# Designing a minibinder against CitB

The target is the transcriptional regulatory protein CitB from Vibrio cholerae.

Target sequence: MNQRHVDELFNFQAKTDQLDGLPKGIDELTLIKIQEIYHHEPQAAYTAELLGQAIGISKTTARRYLEYCVASGFLEACIQHGRVGRPERLYQKR

Starting binder sequence: DDEILRYIDEVINSEGEVADMAFDLKEIVEYLLLKYSELRELAEKAMRIAYGIVLDGLEDILSDKELRKILRSILKEVRDFARRKIEEERAKNQ

Here is the predicted structure of the unmutated complex.
């Protein structure tokens, strides 16, 4: 793996032949719902489980959306500390 | 502490969604990297693999069995690293 590949993993926008389309499994209406939660409450911080509960989607589905939001630069994630050695990402607006 | 080793083993043996296993791997390596900078190269490998599975379409190319095998392999490397660091810390405290 080269450094450019790593940078693309963490950058907002991948440069290439990728079309503007959303990734498989990412629905635009659900993405807008998530964005509006953070618009309404910009200081909000959610785990994937809590966000999934808030909008009625599974934890797995929420993780896909939230990680897409991180990759696109809308959100940032940090690891939670002090839990019983079971790390979990917390998602908040940049 | 041994709890992270136990959690890694739980993920290795999990039978849930492959996407969750990949996300768990990302969270585990992020957590460990905060404590042990020597994990950097392995963490970059793990993140590239997890990204390929959930965002870059490997789920459409490889079977669940093949994906689990890949994820188990990298998780075992991470577990071995974590075990070594924990044992080093215990020896230091004697």
């Amino acid at each position: 793996m080269n450094q450019r590949h790593v940078d693309e993993l963490f950058n907002f926008q991948a440069k290439t032949d990728q079309l503007d389309g959303l990734p498989k499994g990412i629905d635009e209406l659900t993405l807008i719902k998530i964005q509006e939660i953070y618009h309404h409450e910009p200081q909000a911080a959610y785990t994937a489980e809590l966000l999934g509960q808030a909008i009625g989607i599974s934890k797995t589905t929420a993780r896909r959306y939230l990680e897409y939001c991180v990759a696109s630069g809308f959100l940032e994630a940090c690891i939670q500390h002090g839990r019983v050695g079971r790390p979990e990402r917390l998602y908040q607006k940049r | 502490d041994d709890e992270i080793l136990r959690y890694i083993d739980e993920v290795i043996n999990s039978e849930g969604e492959v996407a969750d296993m990949a996300f768990d791997l990302k969270e585990i390596v992020e957590y460990l990297l905060l404590k042990y900078s020597e994990l950097r190269e392995l963490a970059e490998k793990a993140m590239r693999i997890a990204y390929g599975i959930v965002l870059d379409g490997l789920e459409d190319i490889l079977s669940d069995k093949e994906l689990r095998k890949i994820l188990r392999s990298i998780l075992k490397e991470v577990r071995d690293f974590a075990r070594r660091k924990i044992e080093e810390e215990r020896a230091k405290n004697q």

All structures and outcomes here are model predictions, and none comes from an experiment.

## 1. Ala50 to Arg, Leu55 to Met

Is this mutant predicted to bind better than, worse than or the same as the starting binder, our first reference?

Result: Much worse. Both positions lie in the binder's third helix and start without steady target contacts. The mutant cannot be placed reliably on CitB, so contacts offer no explanation.

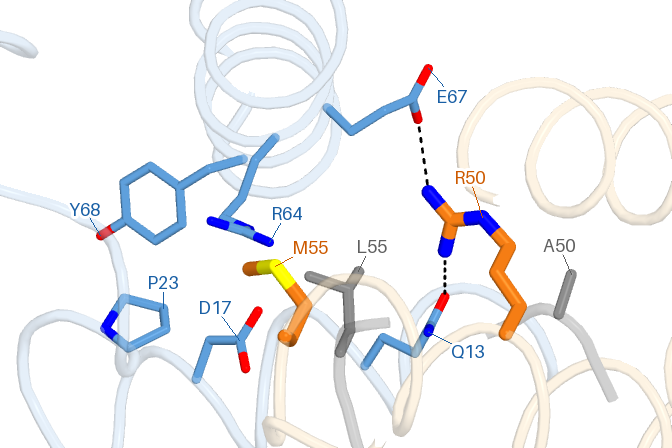
Ala50 to Arg and Leu55 to Met with target Arg64, Glu67 and Tyr68; old side chains are gray, new ones orange and target residues blue. Each close-up shows one of several predicted models, with close polar atoms joined by dashes; the discussion ignores those that don't recur across predictions.

## 2. Glu17 to Pro, Leu55 to Met

How would you characterise the predicted outcome of this pair?

Result: Improved binding. Loop residue Glu17 only grazes target Thr60, whereas proline rests against it. Met55 reaches target Phe12, and the binder repositions, bringing its Lys26 against target Phe10. Added nonpolar contact may help, though neither mutation can be credited alone. This mutant becomes the reference.

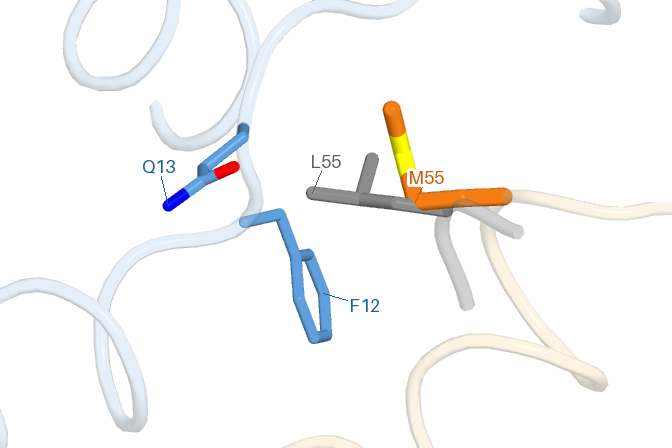
Leu55 to Met with target Phe12 and Gln13.

## 3. Glu30 to Ile, Ala50 to Met

Do these mutations weaken or strengthen the modelled grip?

Result: They weaken it. In the second helix, Ile30 keeps the glutamate's contact with target Ile79 and trades Phe10 for Val6, but cannot form its salt bridge to target Arg89. Met50 finds no steady partner. The lost charge pair is a plausible cause.

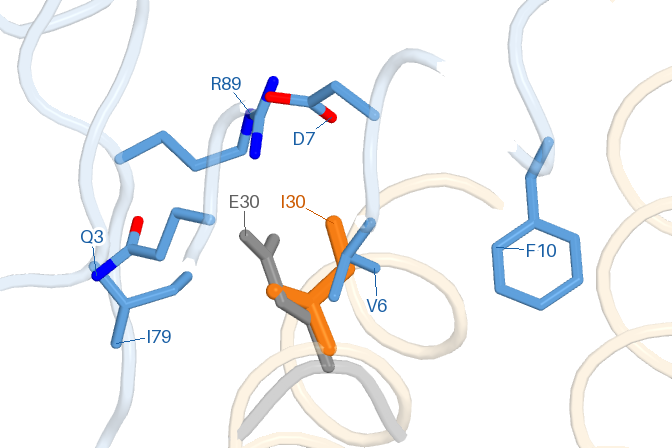
Glu30 to Ile with target Val6, Phe10, Ile79 and Arg89.

## 4. Asp24 to Glu

Is there any predicted binding penalty from this mutation?

Result: Yes, a large one. Asp24, in the second helix, forms a salt bridge with target Arg63, while the mutant has no dependable binding arrangement. Glutamate keeps the charge and adds one carbon, which suggests that reach matters here.

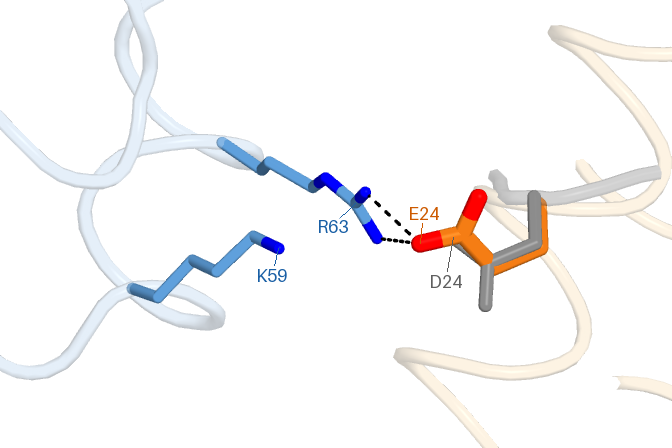
Asp24 to Glu with target Lys59 and Arg63.

## 5. Tyr7 to Glu, Ala19 to Met

If the reference acquires these mutations, which way is binding expected to move?

Result: Sharply downward. Tyr7, in the first helix, lies against target Arg86 and Pro87. Glu7 touches target Gly85 and Arg86 and hydrogen-bonds to the Arg86 backbone, but loses Pro87. Met19 presses on target Thr60 and Arg64, which alanine only brushes, and the binder moves. Either the missing ring or the added bulk could be responsible.

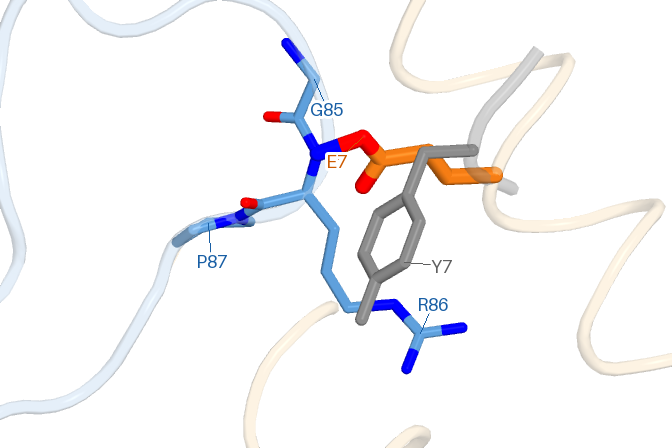
Tyr7 to Glu with target Gly85, Arg86 and Pro87.

## 6. Phe23 to Trp, Lys26 to Arg

Is this second-helix mutant predicted to be better than, worse than or the same as the reference?

Result: Worse. Trp23 still meets target Arg63 and Arg64 but exchanges Glu67 for Thr60. Arg26 keeps lysine's salt bridge to target Glu67 and its uncomfortable closeness to Arg89, while losing target Phe10 and Phe12. The larger side chains may simply fit less well.

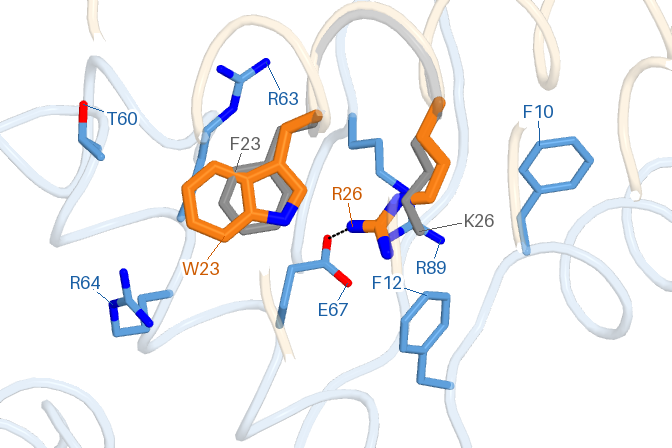
Phe23 to Trp and Lys26 to Arg with target Phe10, Arg63, Arg64, Glu67 and Arg89.

## 7. Lys26 to Leu

How would you describe the predicted effect of this mutation alone?

Result: Greatly improved binding. Leucine only skims target Phe10, giving up the hydrogen bond to its backbone and the salt bridge to Glu67. However, it removes a positive charge beside target Arg89, and binder Glu27 gains a hydrogen bond to that arginine's backbone. Relieving repulsion here may outweigh the lost contacts. Leu26 joins the reference.

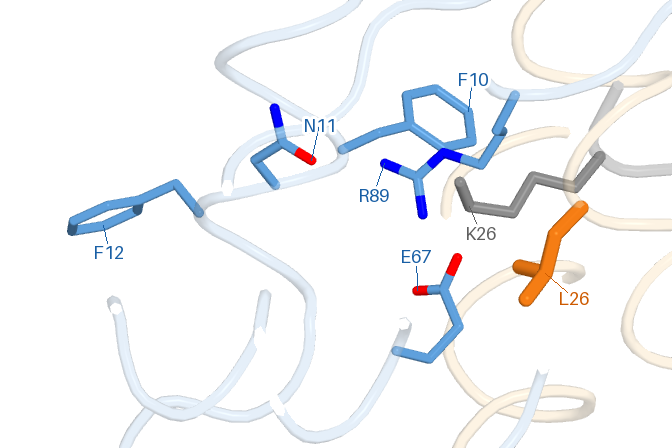
Lys26 to Leu with target Phe10, Glu67 and Arg89.

## 8. Arg6 to Lys, Ala50 to Arg

Does this pair loosen or tighten the predicted grip?

Result: Neither; it is essentially unchanged. Binder position 6 makes no steady contact either way. Arg50 gains a salt bridge to target Glu67 but sits near the like-charged Arg89, and the binder shifts, losing contacts with target Phe10. Gains and losses may cancel, and the reference stays.

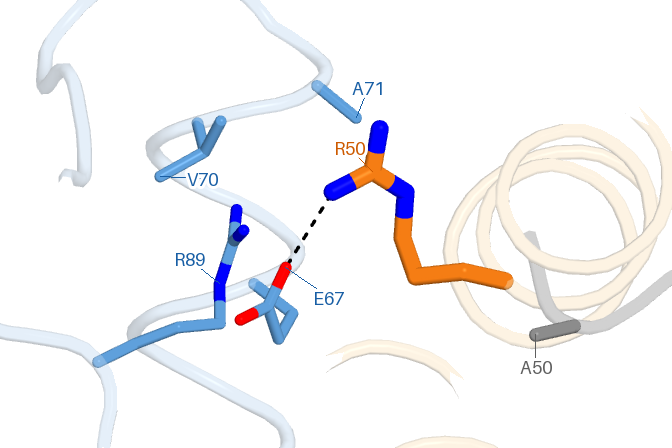
Ala50 to Arg with target Glu67 and Arg89, the old binder overlaid on the new pose.

## 9. Glu10 to Leu, Leu26 to Phe

Do these mutations carry a predicted penalty?

Result: Yes, a heavy one. In the first helix, Glu10 pairs with target Arg86, whereas leucine has no steady contact. Phe26 makes only glancing contact with target Glu67 and Arg89. The broken salt bridge is a likely contributor, but the bulkier ring may also cost something.

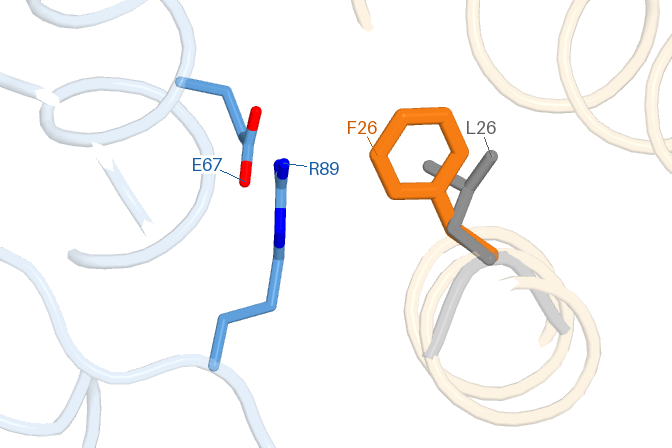
Leu26 to Phe with target Glu67 and Arg89, the old binder overlaid on the new pose.

## 10. Glu10 to Lys, Asp60 to Glu

Suppose the reference takes on this pair: where does predicted binding go?

Result: Downward. Lys10 replaces the salt bridge to target Arg86 with a like-charge encounter. Binder loop residue Glu60 forms a salt bridge to target Lys24, which aspartate hardly reaches, yet the mutant still loses ground. Both mutants lacking Glu10 fare worse, suggesting that its acid matters.

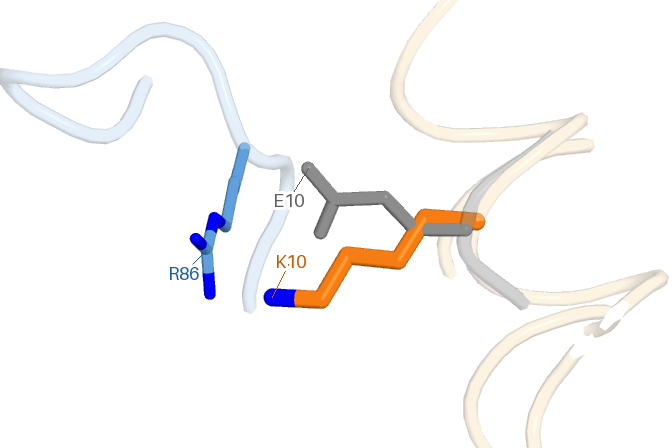
Glu10 to Lys with target Arg86.

## 11. Glu27 to Leu, Glu59 to Lys

Does the model make this mutant better, worse or the same?

Result: Far worse. In the reference, Glu27 forms a salt bridge with target Arg63, lies along Ile79, Glu88 and Arg89, and hydrogen-bonds to the Arg89 backbone. Binder loop residue Glu59 pairs with target Arg64. The mutant yields no trustworthy complex, plausibly because it removes acids facing a positive surface, though their separate roles are unresolved.

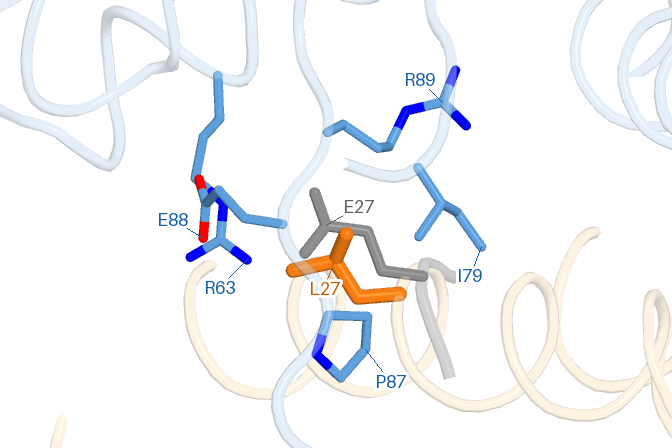
Glu27 to Leu with target Arg63, Ile79, Glu88 and Arg89.

## 12. Leu34 to Gln, Met55 to Phe

What is the predicted binding outcome of these mutations?

Result: Severely impaired binding. Leu34, in the second helix, contacts target Gln3, Val6 and Ile79; polar glutamine keeps just a faint touch on Ile79. Phe55 retains methionine's contacts with target Glu67 and Tyr68 and adds Pro23, Ile26 and Arg64. The binder moves, and its Glu27 leaves target Ile79. The ring's extra contacts may come at the expense of the fit elsewhere.

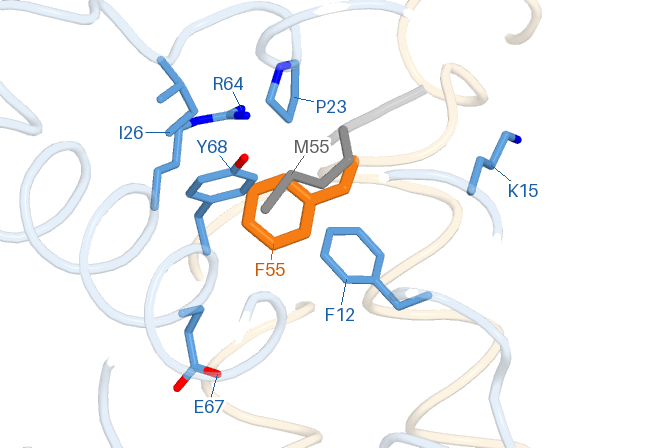
Met55 to Phe with target Pro23, Ile26, Arg64, Glu67 and Tyr68.

## 13. Arg48 to Gln

Is the computed grip weaker or stronger with this mutation?

Result: Neither. Arg48, in the third helix, has no steady partner, and glutamine merely brushes target Gln13. The position seems peripheral, and the reference keeps arginine.

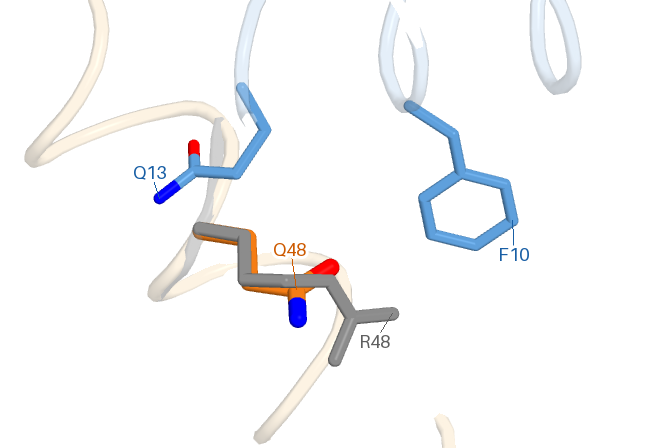
Arg48 to Gln with target Phe10 and Gln13, the old binder overlaid on the new pose.

## 14. Pro17 to Tyr, Asp60 to Ser

Is any penalty expected from these loop mutations?

Result: None, and no bonus either. Tyr17 leans on target Thr60, which proline touches only lightly in this reference. Binder Ser60, like aspartate, just grazes target Lys24. Both sites appear tolerant, and neither mutation is kept.

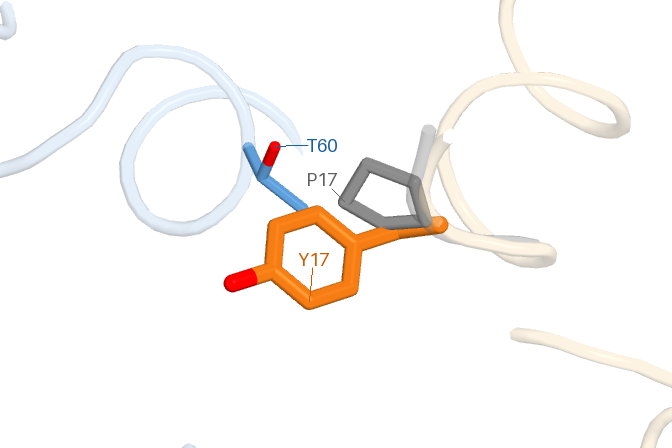
Pro17 to Tyr with target Thr60.

## 15. Ala19 to Ser, Ala50 to Arg

Were the reference to gain these mutations, which direction would predicted binding take?

Result: Upward. Ser19, in the second helix, turns alanine's slight contact with target Arg64 into a hydrogen bond. Arg50 again pairs with target Glu67, close to Arg89. The binder resettles, and its Glu3 regains a salt bridge to target Arg86. Since Arg50 with Lys6 brings no gain, serine may be the difference, but it is never tested alone. Both mutations enter the reference.

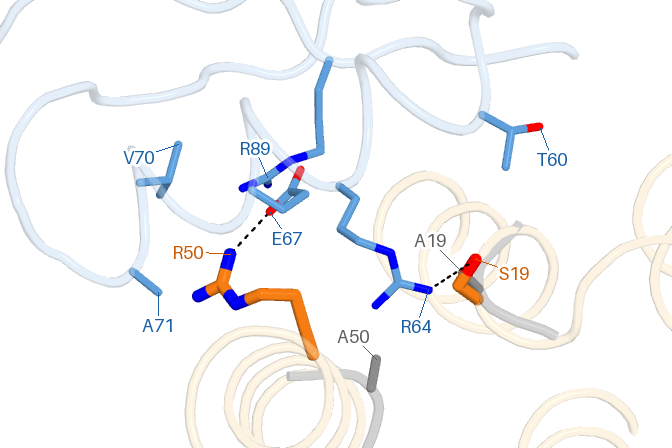
Ala19 to Ser and Ala50 to Arg with target Arg64, Glu67 and Arg89, the old binder overlaid on the new pose.

## 16. Arg50 to Asn

Is this mutant's predicted binding better, worse or the same?

Result: Worse. Asparagine hydrogen-bonds to target Glu67 but loses arginine's salt bridge and close packing there. In this setting the charge pair seems worth the proximity to target Arg89. Arg50 also appears in the much poorer first mutant, so its value evidently depends on the surrounding sequence.

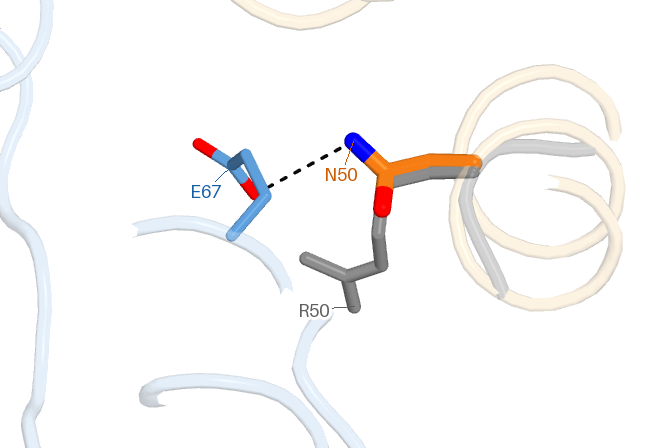
Arg50 to Asn with target Glu67, the old binder overlaid on the new pose.

## 17. Leu34 to Val

How would you sum up the predicted outcome of this mutation?

Result: Essentially unchanged binding. Leucine sits against target Ile79, while the shorter valine meets target His81 instead. One nonpolar contact appears to substitute for another, and the reference keeps leucine.

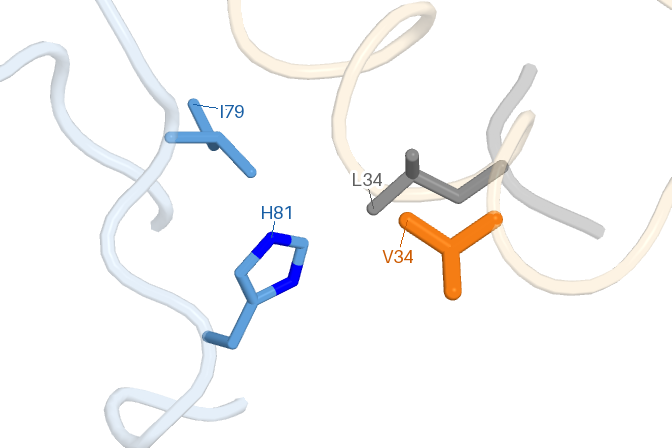
Leu34 to Val with target Ile79 and His81.

## The best design and what CitB wants

The best design is mutant 15, carrying Glu17 to Pro, Ala19 to Ser, Lys26 to Leu, Ala50 to Arg and Leu55 to Met. It is predicted to bind far better than the starting binder, with a confidently modelled interface.

Final binder sequence: DDEILRYIDEVINSEGPVSDMAFDLLEIVEYLLLKYSELRELAEKAMRIRYGIVMDGLEDILSDKELRKILRSILKEVRDFARRKIEEERAKNQ

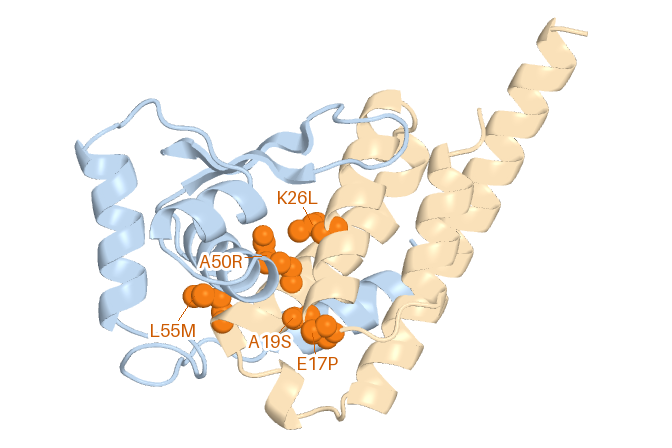
The final complex, with the target pale blue, the binder pale orange and side chains that differ from the start as orange spheres.

The predictions favor acids facing CitB's arginines. Binder Asp20, Asp24 and Glu27 meet target Arg63, Glu3 and Glu10 meet Arg86, Glu30 meets Arg89, and Glu59 meets Arg64. Target Glu67 suits the opposite charge, supplied by binder Arg50, while small, polar Ser19 hydrogen-bonds to target Arg64.

Among these charges, the favored design places nonpolar and aromatic side chains. Binder Tyr7 and Tyr31 cover target Pro87, Phe23 lies across Arg63, Arg64 and Glu67, and Leu26 rests on Arg89. Binder position 34 accepts leucine or valine near target Ile79 and His81, and Met55 contacts target Tyr68 and Ala71.

The predictions argue most directly against lengthening binder Asp24, putting lysine at 26 in place of leucine, or swapping Arg50 for asparagine. Paired mutations also caution against removing the binder's interface acids or its Tyr7 ring, and against larger rings at positions 23, 26 and 55.